# Heavy-chain variants of an antibody Fv against 5-carboxymethyl-2-hydroxymuconate isomerase

The target was bacterial 5-carboxymethyl-2-hydroxymuconate isomerase: MPHLVIDYADSLAPSLDMDAIMDDLHAAAMQSGLFKETDIKVRAESWRHWRLAGNQAPLAHKHGFVNLHCHQLEGRSDDNKSRLADILMEALKPHCEAAREVSVEIVEITRATYRKHKA

The starting Fv, numbered sequentially along each chain, was: VH: QVQLVQSGAEVKKPGASVKVSCKASGYKFRYSIINWVRQATGQGLEWMGWMNTLLNQEGYAQKFQGRVTMTRNTSISTAYMELSSLRSEDTAVYYCARQKFTEEPGGLSGMDVWGQGTTVTVSS VL: QSVLTQPPSVSAAPGQKVTISCSGSSSNIESLYVYWYQQLPGTAPKLLIYSNNKRPSGIPDRFSGSKSGTSATLGITGLQTGDEADYYCGTSESSLSYDQVFGGGTKLTVL

Structure prediction before any mutation:
Amino acid sequence: MPHLVIDYADSLAPSLDMDAIMDDLHAAAMQSGLFKETDIKVRAESWRHWRLAGNQAPLAHKHGFVNLHCHQLEGRSDDNKSRLADILMEALKPHCEAAREVSVEIVEITRATYRKHKA
Amino acid sequence: QVQLVQSGAEVKKPGASVKVSCKASGYKFRYSIINWVRQATGQGLEWMGWMNTLLNQEGYAQKFQGRVTMTRNTSISTAYMELSSLRSEDTAVYYCARQKFTEEPGGLSGMDVWGQGTTVTVSS
Amino acid sequence: QSVLTQPPSVSAAPGQKVTISCSGSSSNIESLYVYWYQQLPGTAPKLLIYSNNKRPSGIPDRFSGSKSGTSATLGITGLQTGDEADYYCGTSESSLSYDQVFGGGTKLTVL
């Protein structure tokens, strides 16, 4: 843990430098002070089918979404989780000027049910 | 080769401002902290502030709050420190220094790369 | 609030061992990483020790760092005249901050 999972509207792909985004999110997670670098995992997937605001017209040349889930182990304070969300948003948001909606969610995983094998 | 190269010496009058530049090369500028540290003749090191180049955030030593501004331009890998309302006691050598994040949680390395220093002289 | 206290000067003969102390508190030296810097006359500081006891590449093993409780120590063995410099300890201000704190510095004289 953590897993940084990016979901985005496929129509945003031409405006998103996903390699740069993933590099910046890895660095932001390190800067949070919460994680060992070798435990940070980042992945992204586009969604071909999506709907935002009931298919209303784009606002200010923006459309679609970029969402980040940061999956982490339970037990961190709300202040630490809030700071983590802020750091990740500040790293993500500058890349996403074409997106109508950009969001970051901190998702806790129960320790008792988590298993990892690392080579 | 990792290095930080600073702008040249400055002579200023009291009440003026000075802006020192610090150009990085040989590493990924966006993924480290740039600190600013000054040293008056015959004195110890005095920490002034940090600049997080990824997040474009800064923190200043209380003594300099309200007089210092630290900025960066990632496209040219350059950090800046501007000190306003200069006084004779601001006469010093000003250094920029890189500080990396370690692989350990919450770990900052020491300041492992320093600029050559910029002498700022404030005299009437 | 943390002040790192170092002796203003130390001296020893070539070939001897010297230690330089850095006294702090439970909120800095005891709980946070300690750094050591060497400043040769007329030059920028140079990192000698980070993470309490680790040496950057190119620093000889005759330089060592340790800490116990609220105090840290830089050890230098096999003293050379080229070791004559000012030495500074440093820490972050707290675990929640990138703010840095320096000790007052120690002048090492090699007699």

Everything said here about structure and binding comes from computational prediction, with nothing measured.

## Heavy F101L

With heavy F101L, computed binding dropped sharply. Heavy Phe101, in CDR-H3, had rested against Gln31 on a target helix, whereas the leucine design could not be placed reliably on the target. Leucine is also hydrophobic, so the loss suggested that the shape of the ring mattered. The starting sequence remained the best design so far.

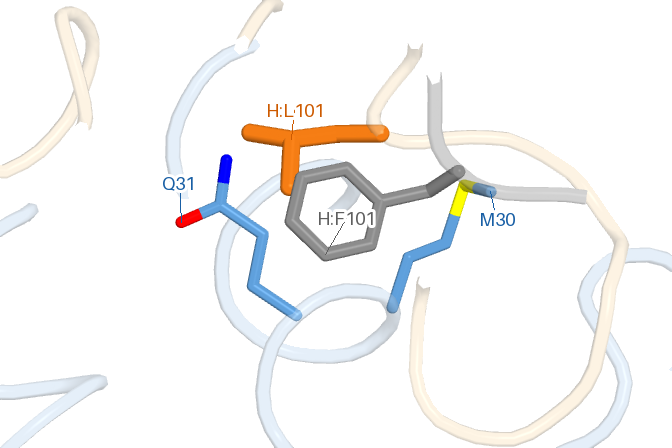
Heavy F101L is laid onto the earlier pose near target Met30 and Gln31, with the old side chain gray, the new one orange and target residues blue. In every panel, a dashed line is a polar contact in that particular model; the description keeps to bonds found in a majority of the models.

## Heavy F101I

Heavy F101I also sent computed binding far below that of the start. The contact with target Gln31 again gave way to an uncertain binding arrangement. Moving the branch closer to the backbone apparently did nothing to replace the flat aromatic face, and phenylalanine was kept.

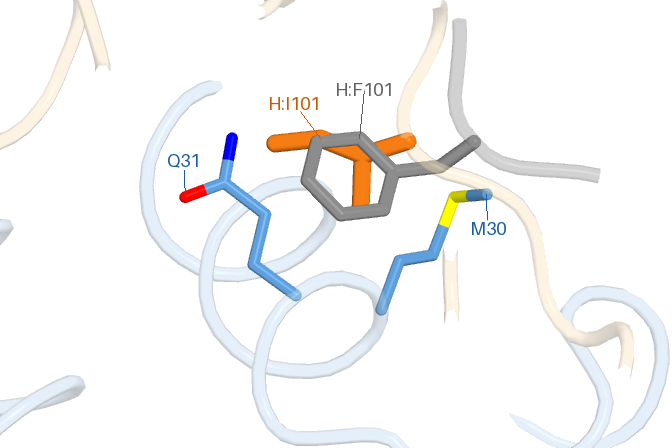
Heavy F101I is overlaid on the earlier pose beside target Met30 and Gln31.

## Heavy P105Y

The mutation heavy P105Y raised computed binding. Proline at this CDR-H3 position had lain against Phe35 and Lys36 in a target loop. Tyrosine preserved both contacts and also reached target Leu34, so its larger ring may have helped in this background by covering more of the loop. This became the best design so far.

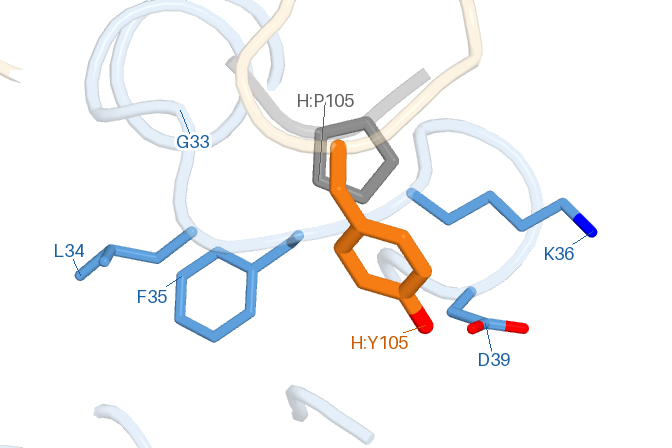
Heavy P105Y is shown with target Gly33, Leu34, Phe35, Lys36 and Asp39.

## Heavy Q57K

Computed binding held about level when heavy Q57K was added. Glutamine, in CDR-H2, had only grazed target Glu90, while lysine lay against it and formed a salt bridge. The contacts did not explain the lack of benefit, although the cost of stripping water from charged groups can offset their attraction. The mutation was not carried forward.

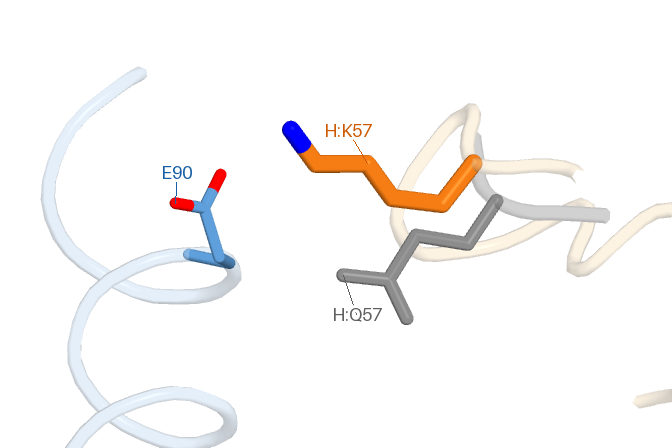
Heavy Q57K is shown beside target Glu90.

## Heavy E103G

Heavy E103G made computed binding go up. The backbone of this CDR-H3 residue formed a hydrogen bond with the backbone of target Glu37 both before and after the change. Glutamate, however, had also put a negative charge near that acidic residue, and glycine probably relieved the repulsion. Heavy Phe101 gained a contact with target Met30 as well. The best design so far now carried heavy P105Y and E103G.

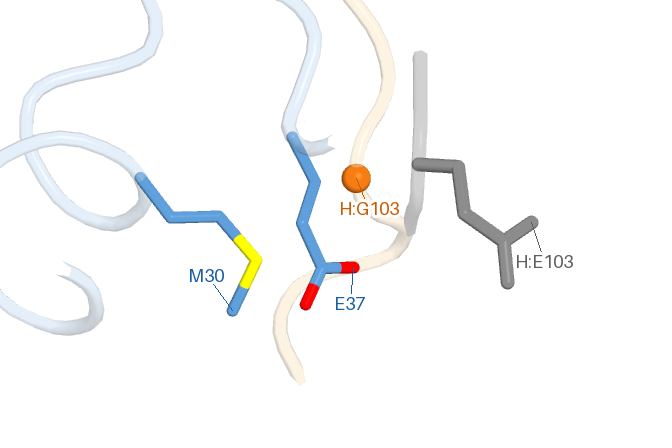
Heavy E103G is shown with target Met30 and Glu37.

## Heavy L54I

A steep fall in computed binding followed heavy L54I. Leucine, in CDR-H2, had fitted against Asp24, Ala27 and Ala28 along a target helix, but isoleucine yielded no dependable model of the complex. Alanines let a partner approach closely, and branching next to the backbone may have spoiled that fit. Leucine stayed.

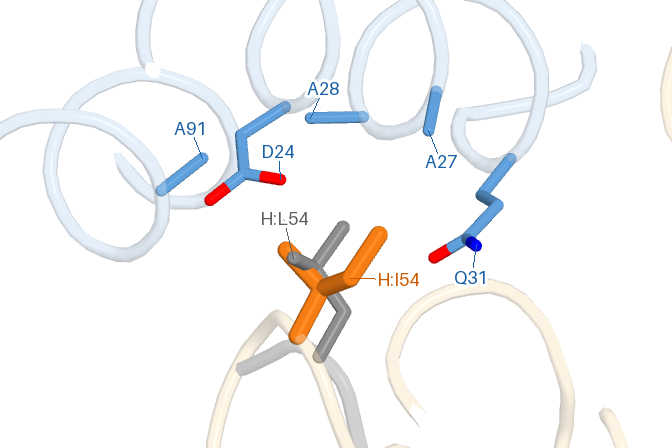
Heavy L54I is shown among target Asp24, Ala27, Ala28, Gln31 and Ala91.

## Heavy Y105Q

Heavy Y105Q lowered computed binding. Where tyrosine had covered target Leu34, Phe35 and Lys36, glutamine merely brushed Gly33, and heavy Phe101 lost its contact with target Met30. A flexible polar side chain seemed to suit this loop less well than a ring, and tyrosine was retained.

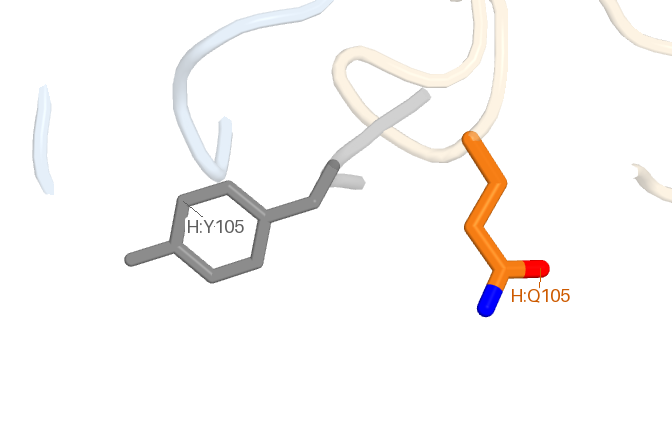
Heavy Y105Q is shown with the old binder laid onto the new pose and no target residue near enough to draw.

## Heavy F101P

Computed binding went down with heavy F101P. Proline touched target Met30 and Gln31, as phenylalanine had, and light Leu96 gained contacts with target Asp79 and Asn80. The contacts alone therefore did not account for the decline. Proline's small ring may have been only a partial substitute for the aromatic one, and the design was set aside.

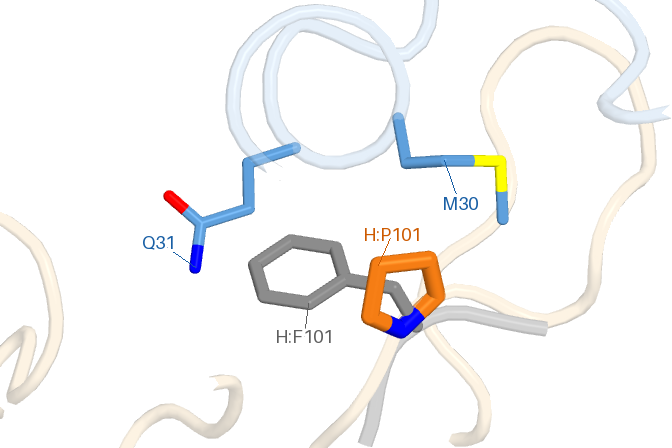
Heavy F101P is shown against target Met30 and Gln31.

## Heavy Q57K alongside Gly103

Tried on the design that now contained heavy Gly103, heavy Q57K pushed computed binding up. As before, lysine replaced a glancing contact with close packing and a salt bridge to target Glu90. The same local change had earlier made little difference, which suggested that its value depended on the rest of the interface. It joined heavy P105Y and E103G in the best design so far.

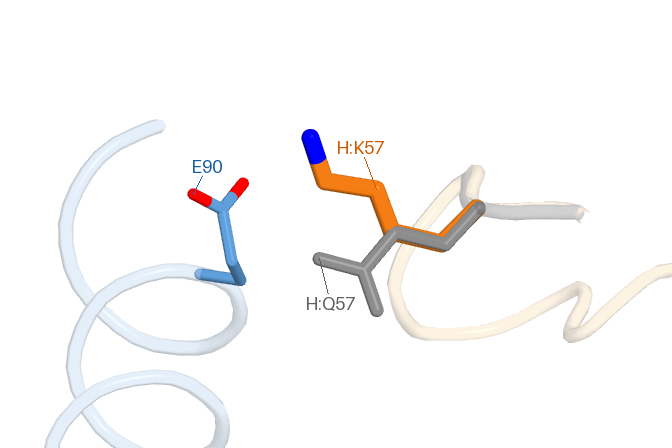
Heavy Q57K is shown next to target Glu90.

## Heavy F101N

Heavy F101N cut computed binding severely. In place of the ring's packing against target Met30 and Gln31, asparagine formed hydrogen bonds to the backbone of target Met30 and Phe35 and touched Gly33.

The antibody also shifted. Heavy Arg30 gained a backbone hydrogen bond with target Gln31 and heavy Tyr31 engaged target His26, while heavy Tyr31 and Leu54 both lost hold of target Asp24. The new polar contacts apparently could not make up for the disturbed fit, so Phe101 remained in the heavy chain.

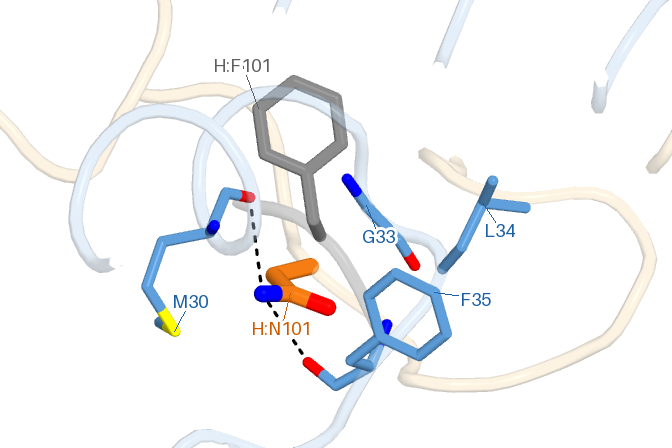
Heavy F101N is shown near target Met30, Gly33, Leu34 and Phe35, with the old binder laid onto the new pose.

## Heavy L54I alongside Lys57

Computed binding again fell a long way when heavy L54I was made with heavy Lys57 present. Isoleucine touched target Ala91 instead of Asp24, Ala27 and Ala28. Heavy Leu55 lost its own contact with target Ala91, and the salt bridge between heavy Lys57 and target Glu90 disappeared. A change in branching thus seemed enough to unsettle neighboring CDR-H2 residues, and the mutation was dropped.

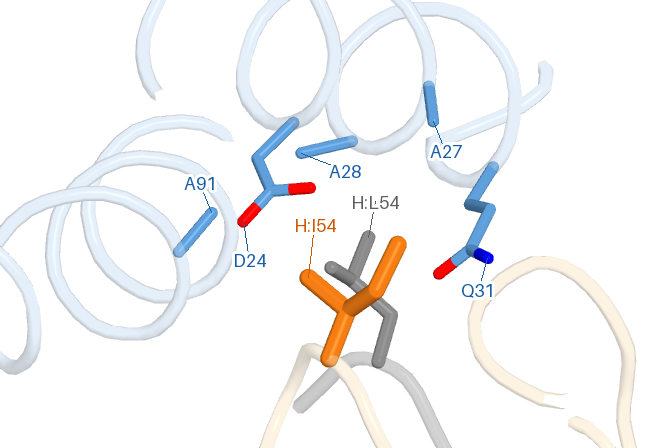
Heavy L54I is shown with target Asp24, Ala27, Ala28, Gln31 and Ala91.

## Heavy T53P

With heavy T53P, computed binding rose. Neither threonine nor proline made a lasting contact with the target, but target Ala91 now met heavy Leu54 instead of heavy Leu55. Proline restricts the backbone and may have favored a useful shape of CDR-H2, though the contacts did not establish this. The mutation was added to the best design so far.

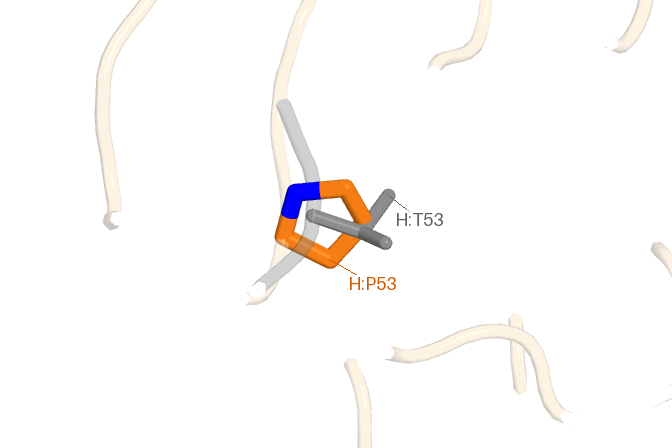
Heavy T53P is shown with no target residue close enough to draw.

## Heavy Y105P

The reversion heavy Y105P left computed binding essentially unchanged. Proline still met target Phe35 and Lys36 but gave up Leu34. Tyrosine's extra reach seemed to matter less in this background, perhaps because the mutations added since then supported the interface. The best design so far kept tyrosine.

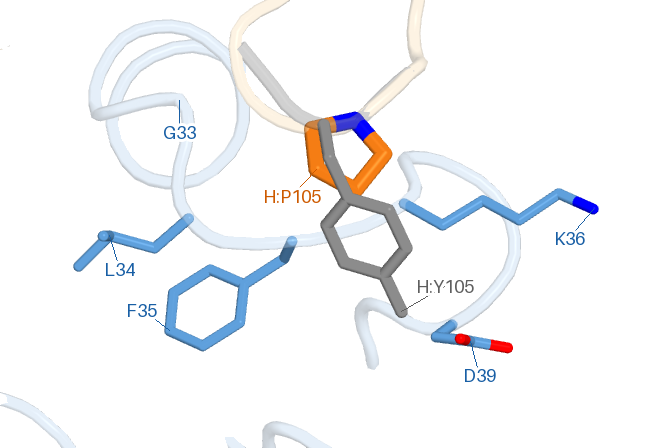
Heavy Y105P is shown beside target Gly33, Leu34, Phe35, Lys36 and Asp39.

## Heavy L55R

Heavy L55R brought computed binding down steeply. Leucine, in CDR-H2, had nestled against Ile87 and Glu90 on a target helix. Arginine still touched Ile87 and formed a salt bridge with Glu90, but heavy Leu54 lost target Ala91, and light Leu96 lost both its packing and its backbone hydrogen bond with target Arg83. The long, charged side chain probably disrupted more than its salt bridge could repay, and leucine was kept.

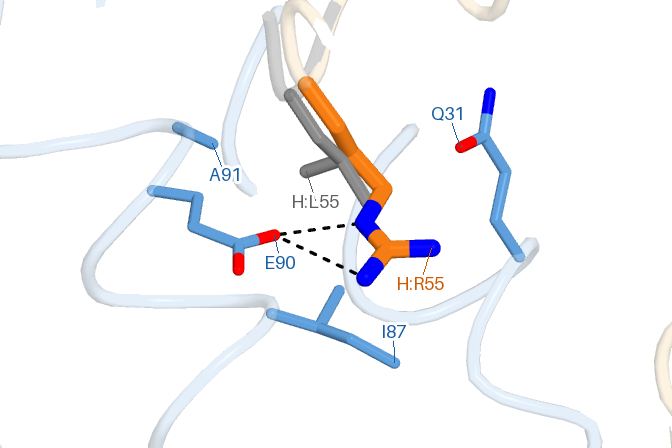
Heavy L55R is shown among target Gln31, Ile87, Glu90 and Ala91.

## Heavy T53P, Q57K, E103G and P105Y together

The best design overall combined these four mutations, with a confidently modelled interface and computed binding far above that of the start.

Its sequence was: VH: QVQLVQSGAEVKKPGASVKVSCKASGYKFRYSIINWVRQATGQGLEWMGWMNPLLNKEGYAQKFQGRVTMTRNTSISTAYMELSSLRSEDTAVYYCARQKFTGEYGGLSGMDVWGQGTTVTVSS VL: QSVLTQPPSVSAAPGQKVTISCSGSSSNIESLYVYWYQQLPGTAPKLLIYSNNKRPSGIPDRFSGSKSGTSATLGITGLQTGDEADYYCGTSESSLSYDQVFGGGTKLTVL

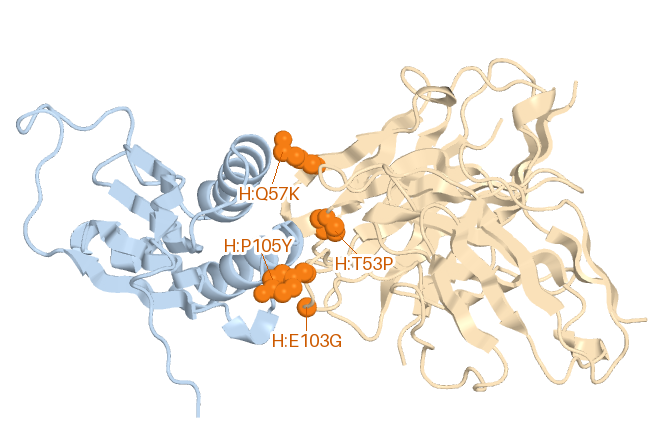
The final complex is shown with the target pale blue, the binder pale orange and the side chains that differ from the start as orange spheres.

## What the predictions favored against this target

The predictions favored an aromatic ring at heavy position 101, against target Gln31, and leucines at heavy 54 and 55, against the helical surfaces around target Ala27 and Ile87. Nearby, they preferred proline at heavy 53 and, once heavy Gly103 was present, lysine at heavy 57 beside target Glu90, although its salt bridge did not appear in every model. Glycine at heavy 103 kept the backbone hydrogen bond to target Glu37 without a repelling charge. Heavy 105 was best served by a ring, with tyrosine matching or beating proline.

Positions that were never varied completed the modelled interface. Heavy Arg30 formed a salt bridge and heavy Tyr31 a hydrogen bond with target Asp24, while heavy Asn52 and light Tyr98 formed hydrogen bonds with target Gln31. Heavy Gly106 paired with the backbone of target Gly33, and light Leu96 lay against target Asp79 and Arg83.

In the heavy chain, the predictions disfavored leucine, isoleucine, asparagine or proline at 101, isoleucine at 54, arginine at 55, glutamate at 103 and glutamine at 105. New hydrogen bonds and salt bridges did not raise computed binding when they came at the expense of the surrounding fit.